A tyrosine on one helix of the Swi5-domain-containing protein from Pneumocystis marks one end of the target site, a largely nonpolar strip edged with charged side chains. A helical minibinder lies along it. Every structure and outcome here is a computed prediction, not an assay result.

Target: MMECDSLNLKTLENKVLSLEARLNELTEKQKTLQATLKNPDATSTVKQHIVLLHTYNEIRDVALGLMGKIADQERCRVVEVMDRFGITKDD

Starting binder: QDKLEENALKYLKAIEKAIKEIAEGDDEGDESVLDNYKEFLEDAIEALDRIDDEDNEDFKKIKKRLKKSVS

Modelled complex:
Amino acid sequence: MMECDSLNLKTLENKVLSLEARLNELTEKQKTLQATLKNPDATSTVKQHIVLLHTYNEIRDVALGLMGKIADQERCRVVEVMDRFGITKDD
Amino acid sequence: QDKLEENALKYLKAIEKAIKEIAEGDDEGDESVLDNYKEFLEDAIEALDRIDDEDNEDFKKIKKRLKKSVS
Repeated sequence: MMECDSLNLKTLENKVLSLEARLNELTEKQKTLQATLKNPDATSTVKQHIVLLHTYNEIRDVALGLMGKIADQERCRVVEVMDRFGITKDD
Repeated sequence: QDKLEENALKYLKAIEKAIKEIAEGDDEGDESVLDNYKEFLEDAIEALDRIDDEDNEDFKKIKKRLKKSVS
């Protein structure tokens, strides 16, 4: 029927070898990129959360300190001042 | 994280509202009281400067308003 000459087989074999080399190269590149992303992202994420938590707590402390000062001036409970300005402790 | 941001925005709006009310209708003349309220504003602004607000328009807006109130 159809005869595959040795040149065609050699061409296919070279293509397969080339694809295998490329697959190996891409696989190692993926492995390297994954290792880089896992390690730096995990460390940076933890530090970022700690900084954000401290910052948000500082803002809360500023607001509560202000409400306390207002409550002292008006001689009322801090909770009443907080309600007036829309702050709830449950949130 | 999103809940912390929501709560922080609430607190910042409460700070702004409270200081506006004190400036408008408060007793007149205790400069140490006014200085203490300004200190709360400055502390809030300093904390806001540590937040990455690139994607949060609400934090950008309130930070800008608070900075205007201090000047």

Swaps are always in the binder. Each variant is compared with the working design, the best so far, which begins as the starting binder.

## Variant 1

The binder's Gln1 rests on target Leu52, while Asp43 and Phe59 only graze target Val62 and Tyr56, respectively. Does predicted binding rise with histidine in place of Gln1, glycine in place of Asp43 and methionine in place of Phe59?

No, it falls sharply, and no reliable bound arrangement emerges. Such light contacts explain little. Glycine may loosen the second helix, but no swap is tested alone.

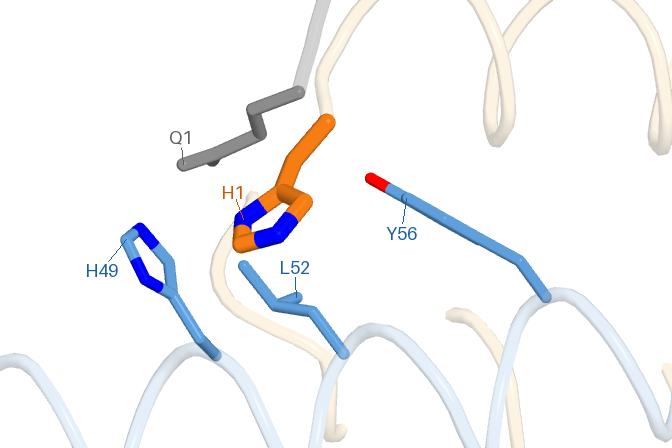
Histidine in place of Gln1 near target His49, Leu52 and Tyr56, with the old side chain gray, the new one orange and target residues blue. Only one of the repeated predictions is pictured each time, with dashes for its possible hydrogen bonds; some don't hold up in repeat predictions, and the text doesn't count them.

## Variant 2

Ala18 touches target Leu66 and Phe85, and Phe40 covers target Val62, Gly65, Leu66 and Lys69. Can lysine go in place of Ala18 and glutamate in place of Phe40 without a predicted loss of binding?

No, binding likely drops steeply, with no dependable placement on the target. Both swaps bring charge to largely nonpolar surface, where shedding water is probably costly.

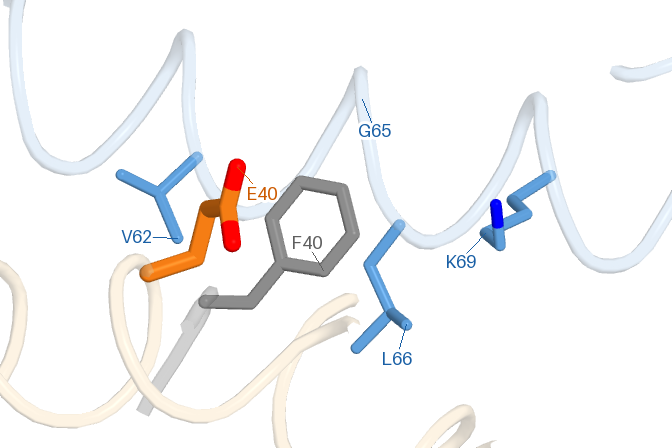
Glutamate in place of Phe40, overlaid on the earlier pose beside target Val62, Gly65, Leu66 and Lys69.

## Variant 3

Phe40 lies across the target helix from Val62 to Lys69. Is the binder predicted to be weaker or stronger with serine in place of Phe40?

Weaker. Serine only brushes Val62, the binder shifts, and its Tyr37 loses a hydrogen bond to target Gln73. The ring probably fills space over Gly65, which has no side chain, that serine leaves empty.

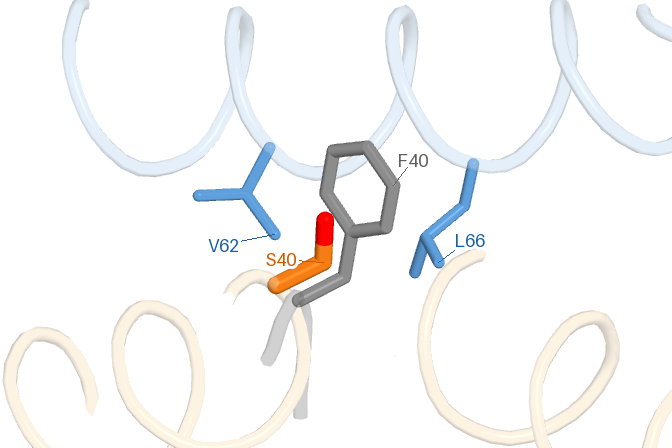
Serine in place of Phe40, with target Val62 and Leu66.

## Variant 4

Leu4 touches target Tyr56, Tyr11 meets target Arg60, Ala63 and Ile87, and Ile19 touches target Leu66. Is modelled binding worse or better with valine in place of Leu4, isoleucine in place of Tyr11 and methionine in place of Ile19?

Far worse, with no trustworthy complex. All the new side chains are nonpolar, so shape may be the trouble: valine and isoleucine branch near the backbone, which can hinder packing in a helix.

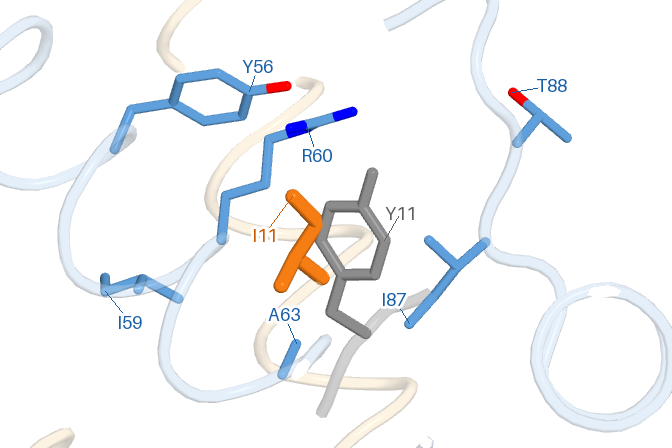
Isoleucine in place of Tyr11, with target Tyr56, Ile59, Arg60, Ala63 and Ile87.

## Variant 5

Lys17 leans on target Phe85, Ile22 on target Ile70, and Phe40 on the target patch around Gly65. Does predicted binding rise with arginine in place of Lys17, valine in place of Ile22 and proline in place of Phe40?

No, it falls. Val22 keeps Ile70, and Arg17 keeps Phe85 but nears the like-charged target Arg84. Pro40 touches only Val62. The binder shifts, breaking the salt bridge from its Arg50 to target Glu58. Losing the ring is again a plausible cause, and proline also disrupts helices.

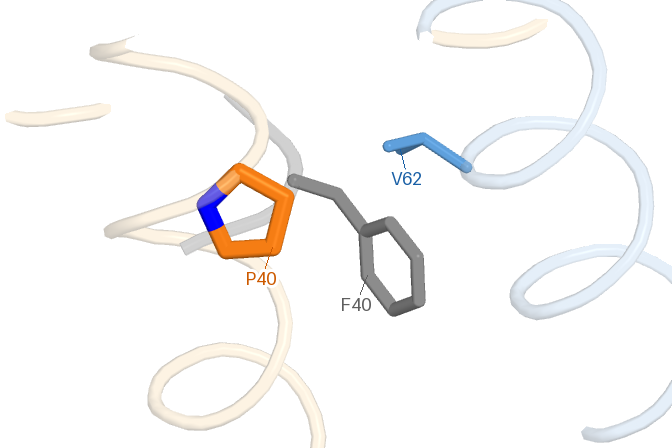
Proline in place of Phe40, with target Val62.

## Variant 6

Ile19 touches target Leu66, and Ile51, in a loop, touches target Thr55 and Tyr56. Can threonine go in place of Ile19 and tyrosine in place of Ile51 without a predicted loss?

Yes, binding should hold steady, though the working design stays. Thr19 hardly reaches Leu66, while Tyr51 lies on target Val51, Leu52 and Thr55. Either both positions are tolerant or a gain offsets a loss.

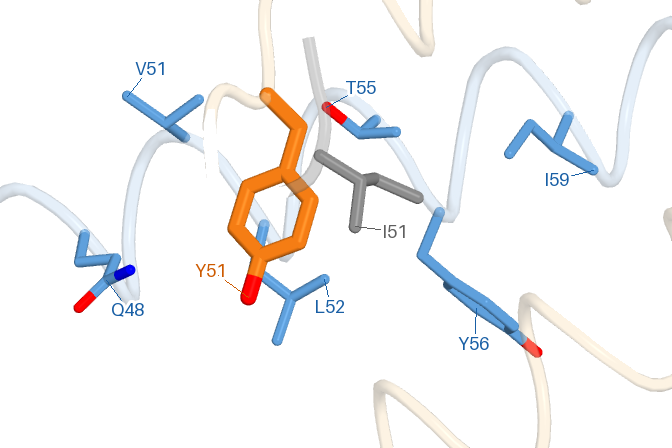
Tyrosine in place of Ile51, with target Val51, Leu52, Thr55 and Tyr56.

## Variant 7

Ile15 sits against target Val62, Ala63 and Leu66. Is the binder predicted to be weaker or stronger with methionine in place of Ile15?

Stronger, and this becomes the working design. Methionine has the same partners, but its flexible, unbranched chain may fit them more comfortably. Binder Ala14 gains target Phe85 and Leu48 gains target Ile59, while Ala18 and Ile19 leave Leu66 and Tyr37 loses its hydrogen bond.

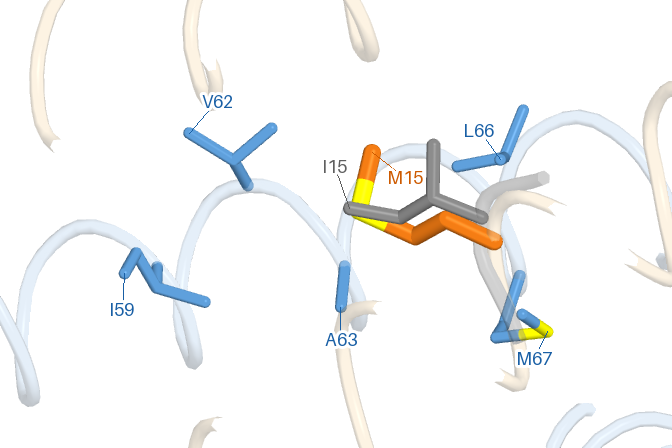
Methionine in place of Ile15, with target Val62, Ala63 and Leu66.

## Variant 8

Glu21 forms a salt bridge with target Arg84 and rests on target Phe85, while Asp43 now touches target Val62. Is modelled binding worse or better with glutamine in place of Glu21 and leucine in place of Asp43?

Much worse, and the binder finds no convincing position. Glutamine keeps glutamate's size without its charge, so the lost attraction to Arg84 is a suspect, though leucine may contribute.

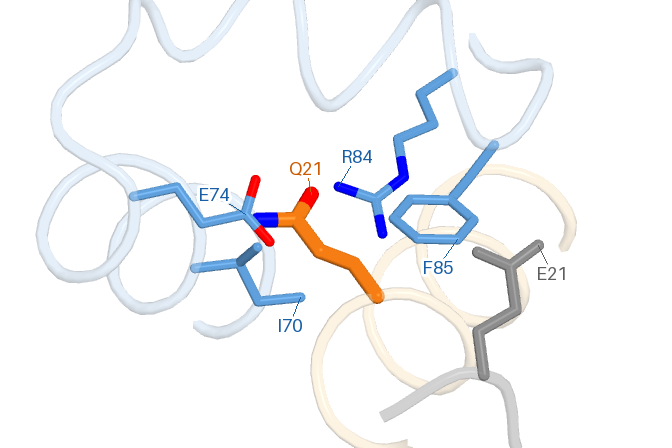
Glutamine in place of Glu21, overlaid on the earlier pose beside target Arg84 and Phe85.

## Variant 9

Ala18 touches target Phe85, Tyr37 lies on target Leu66, Lys69 and Ile70, and Arg50 pairs with target Glu58. Does predicted binding rise with leucine in place of Ala18, tryptophan in place of Tyr37 and asparagine in place of Arg50?

No, it plunges, leaving no credible complex. The larger side chains may crowd the interface, and asparagine cannot form a salt bridge. Their effects cannot be separated.

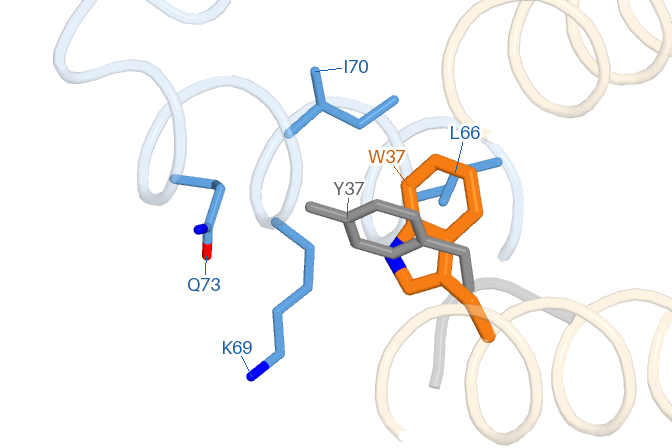
Tryptophan in place of Tyr37, overlaid on the earlier pose beside target Leu66, Lys69, Ile70 and Gln73.

## Variant 10

Glu21 pairs with target Arg84 next to Phe85. Can lysine go in place of Glu21 without a predicted loss?

No, binding likely drops sharply, with no reliable bound arrangement. This lone swap shows that position 21 matters, probably because attraction to Arg84 turns into repulsion.

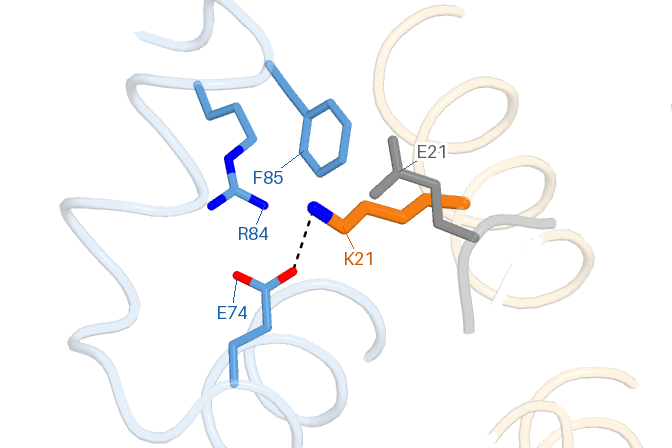
Lysine in place of Glu21, with target Glu74, Arg84 and Phe85.

## Variant 11

Gln1 now only skims target His49, Leu52 and Tyr56, and Gly25 has no lasting target contact. Is the binder predicted to be weaker or stronger with serine in place of Gln1 and asparagine in place of Gly25?

Stronger, and both swaps join the working design. Neither new residue touches the target consistently, so the contacts do not explain the gain.

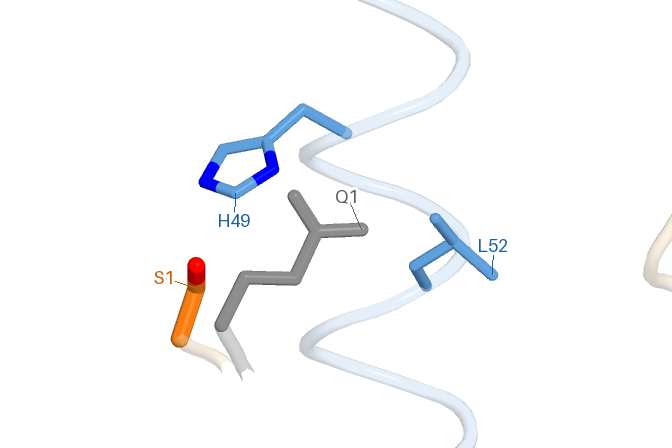
Serine in place of Gln1, with target His49 and Leu52.

## Variant 12

Met15 meets target Val62, Ala63 and Leu66, Ile51 touches target Leu52 and Thr55, and Glu54 makes no regular contact. Is modelled binding worse or better with isoleucine in place of Met15, valine in place of Ile51 and aspartate in place of Glu54?

Neither; it is about the same, and the working design stays. Ile15 keeps those partners, Val51 retains only Thr55, and Asp54 stays clear. Binder Leu4 gains target Leu52 and Leu53. Methionine's earlier advantage may depend on context, or the other swaps may compensate.

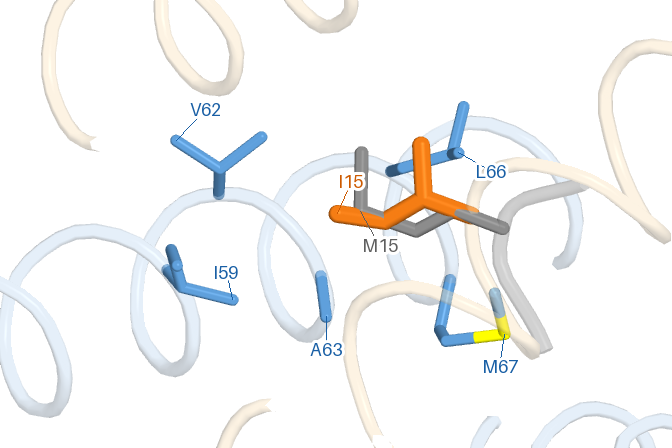
Isoleucine in place of Met15, with target Val62, Ala63 and Leu66.

## Variant 13

Val33 has no stable target contact, and Ile51 rests on target Leu52 and Thr55. Does predicted binding rise with glutamate in place of Val33 and valine in place of Ile51?

No, it stays flat, and neither swap is kept. Val51 holds the same partners, and Glu33 forms a salt bridge with target Lys69. At the edge of an interface, water may compete well with such a pair.

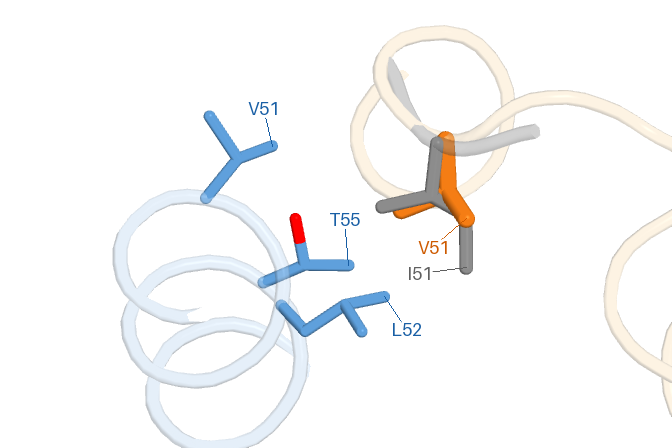
Valine in place of Ile51, with target Val51, Leu52 and Thr55.

## Variant 14

Leu12 presses on target Ile59, and Ala47 grazes target Thr55, Glu58 and Ile59. Can lysine go in place of Leu12 and arginine in place of Ala47 without a predicted loss?

No, binding likely falls a long way, with no dependable placement. Long, charged side chains probably suit the nonpolar surface around Ile59 poorly, even with Glu58 nearby.

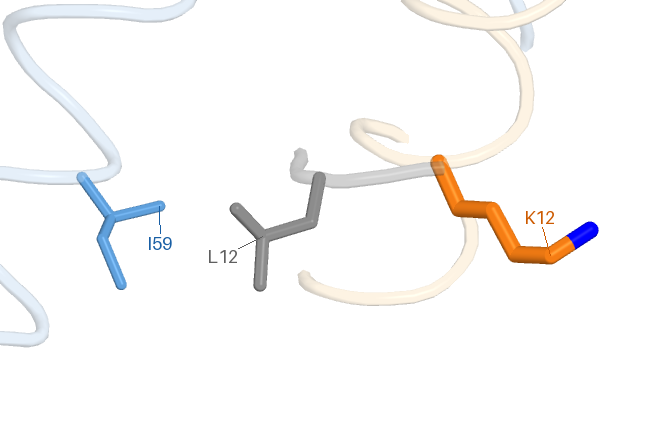
Lysine in place of Leu12, overlaid on the earlier pose beside target Ile59.

## Variant 15

Ala8 touches target Tyr56 and Ile59, and Glu21 engages target Arg84 and Phe85. Is the binder predicted to be weaker or stronger with methionine in place of Ala8 and arginine in place of Glu21?

Much weaker, and its position shifts. Met8 adds target Leu52. Arg21 touches target Ile70 and pairs with target Glu74, but sits close to the positive Arg84. Repulsion would fit the lysine result, although methionine's bulk may also matter.

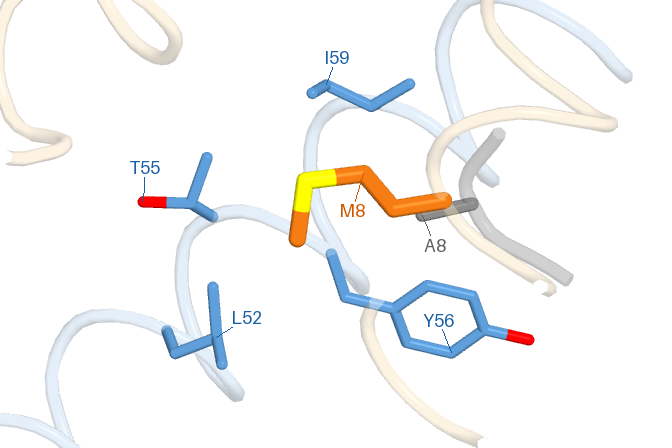
Methionine in place of Ala8, with target Leu52, Thr55, Tyr56 and Ile59.

## Variant 16

Glu5 lies against target Tyr56. Is modelled binding worse or better with asparagine in place of Glu5?

Worse. Asn5 only brushes target Leu52. Binder Ala8 and Phe59 lose Tyr56, though Asn7 and Tyr11 gain it. Asparagine is shorter and less at home in a helix, which may unsettle this end of the binder.

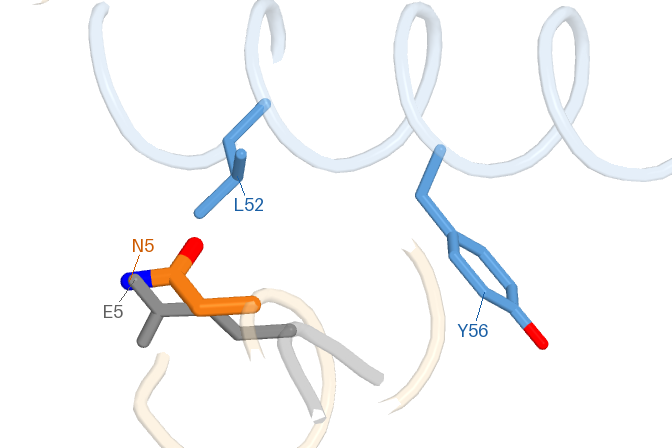
Asparagine in place of Glu5, with target Leu52 and Tyr56.

## Variant 17

Asn7 grazes target Asp91, Tyr11 meets target Arg60, Ala63 and Ile87, and Ile19 has no lasting contact. Does predicted binding rise with lysine in place of Asn7, leucine in place of Tyr11 and valine in place of Ile19?

Yes, it rises, and all are kept. Lys7 lies on target Tyr56 and hydrogen bonds to the backbone of target Asp90. Leu11 keeps the tyrosine's partners and adds target Tyr56, Ile59 and Asp91, while Val19 reaches target Leu66. Binder Glu5 and Ala8 leave Tyr56. Leucine may nestle in better than the earlier isoleucine, and lysine suits the target's acidic tail, but no swap can take the credit alone.

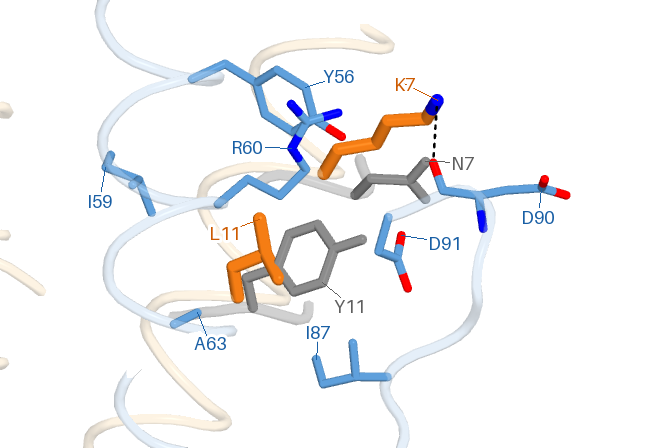
Leucine in place of Tyr11 and lysine in place of Asn7, with target Tyr56, Ile59, Arg60, Ala63, Ile87, Asp90 and Asp91.

## What the target wants

Variant 17 is the best overall, with a confidently modelled interface and far better predicted binding than the start. It carries Ser1, Lys7, Leu11, Met15, Val19 and Asn25.

Final binder: SDKLEEKALKLLKAMEKAVKEIAENDDEGDESVLDNYKEFLEDAIEALDRIDDEDNEDFKKIKKRLKKSVS

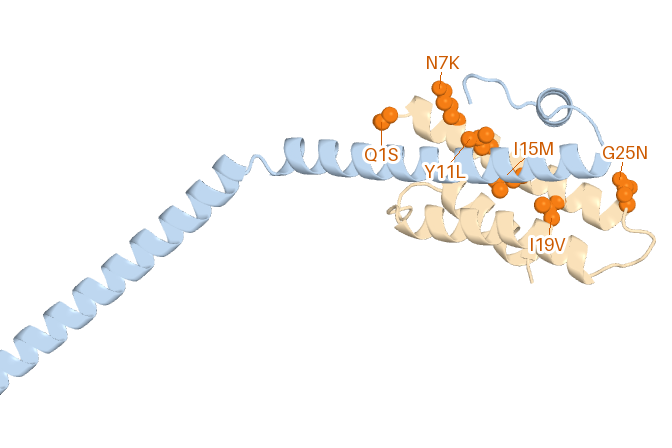
The final complex, with the target pale blue, the binder pale orange and the changed side chains as orange spheres.

The predictions favor nonpolar side chains along the target's central helix: binder Leu4 and Leu11 around Tyr56, Leu12 on Ile59, and methionine or isoleucine at 15 against Val62, Ala63 and Leu66. The second helix supplies rings, Phe40 over target Gly65 and Tyr37 by target Lys69 and Ile70. Positions 19 and 51 appear more forgiving.

At the edges, they favor Lys7 and Lys10 near the target's acidic tail, Arg50 opposite target Glu58, and glutamate at 21 by target Phe85 and Arg84. Every variant replacing that glutamate fares far worse, although the final model no longer shows its salt bridge.

The clearest things to avoid are positive charge at 21, a small side chain at 40 and asparagine at 5. Combined swaps also suggest keeping charge out of positions 12, 18 and 40, and bulk out of 8, 18 and 47.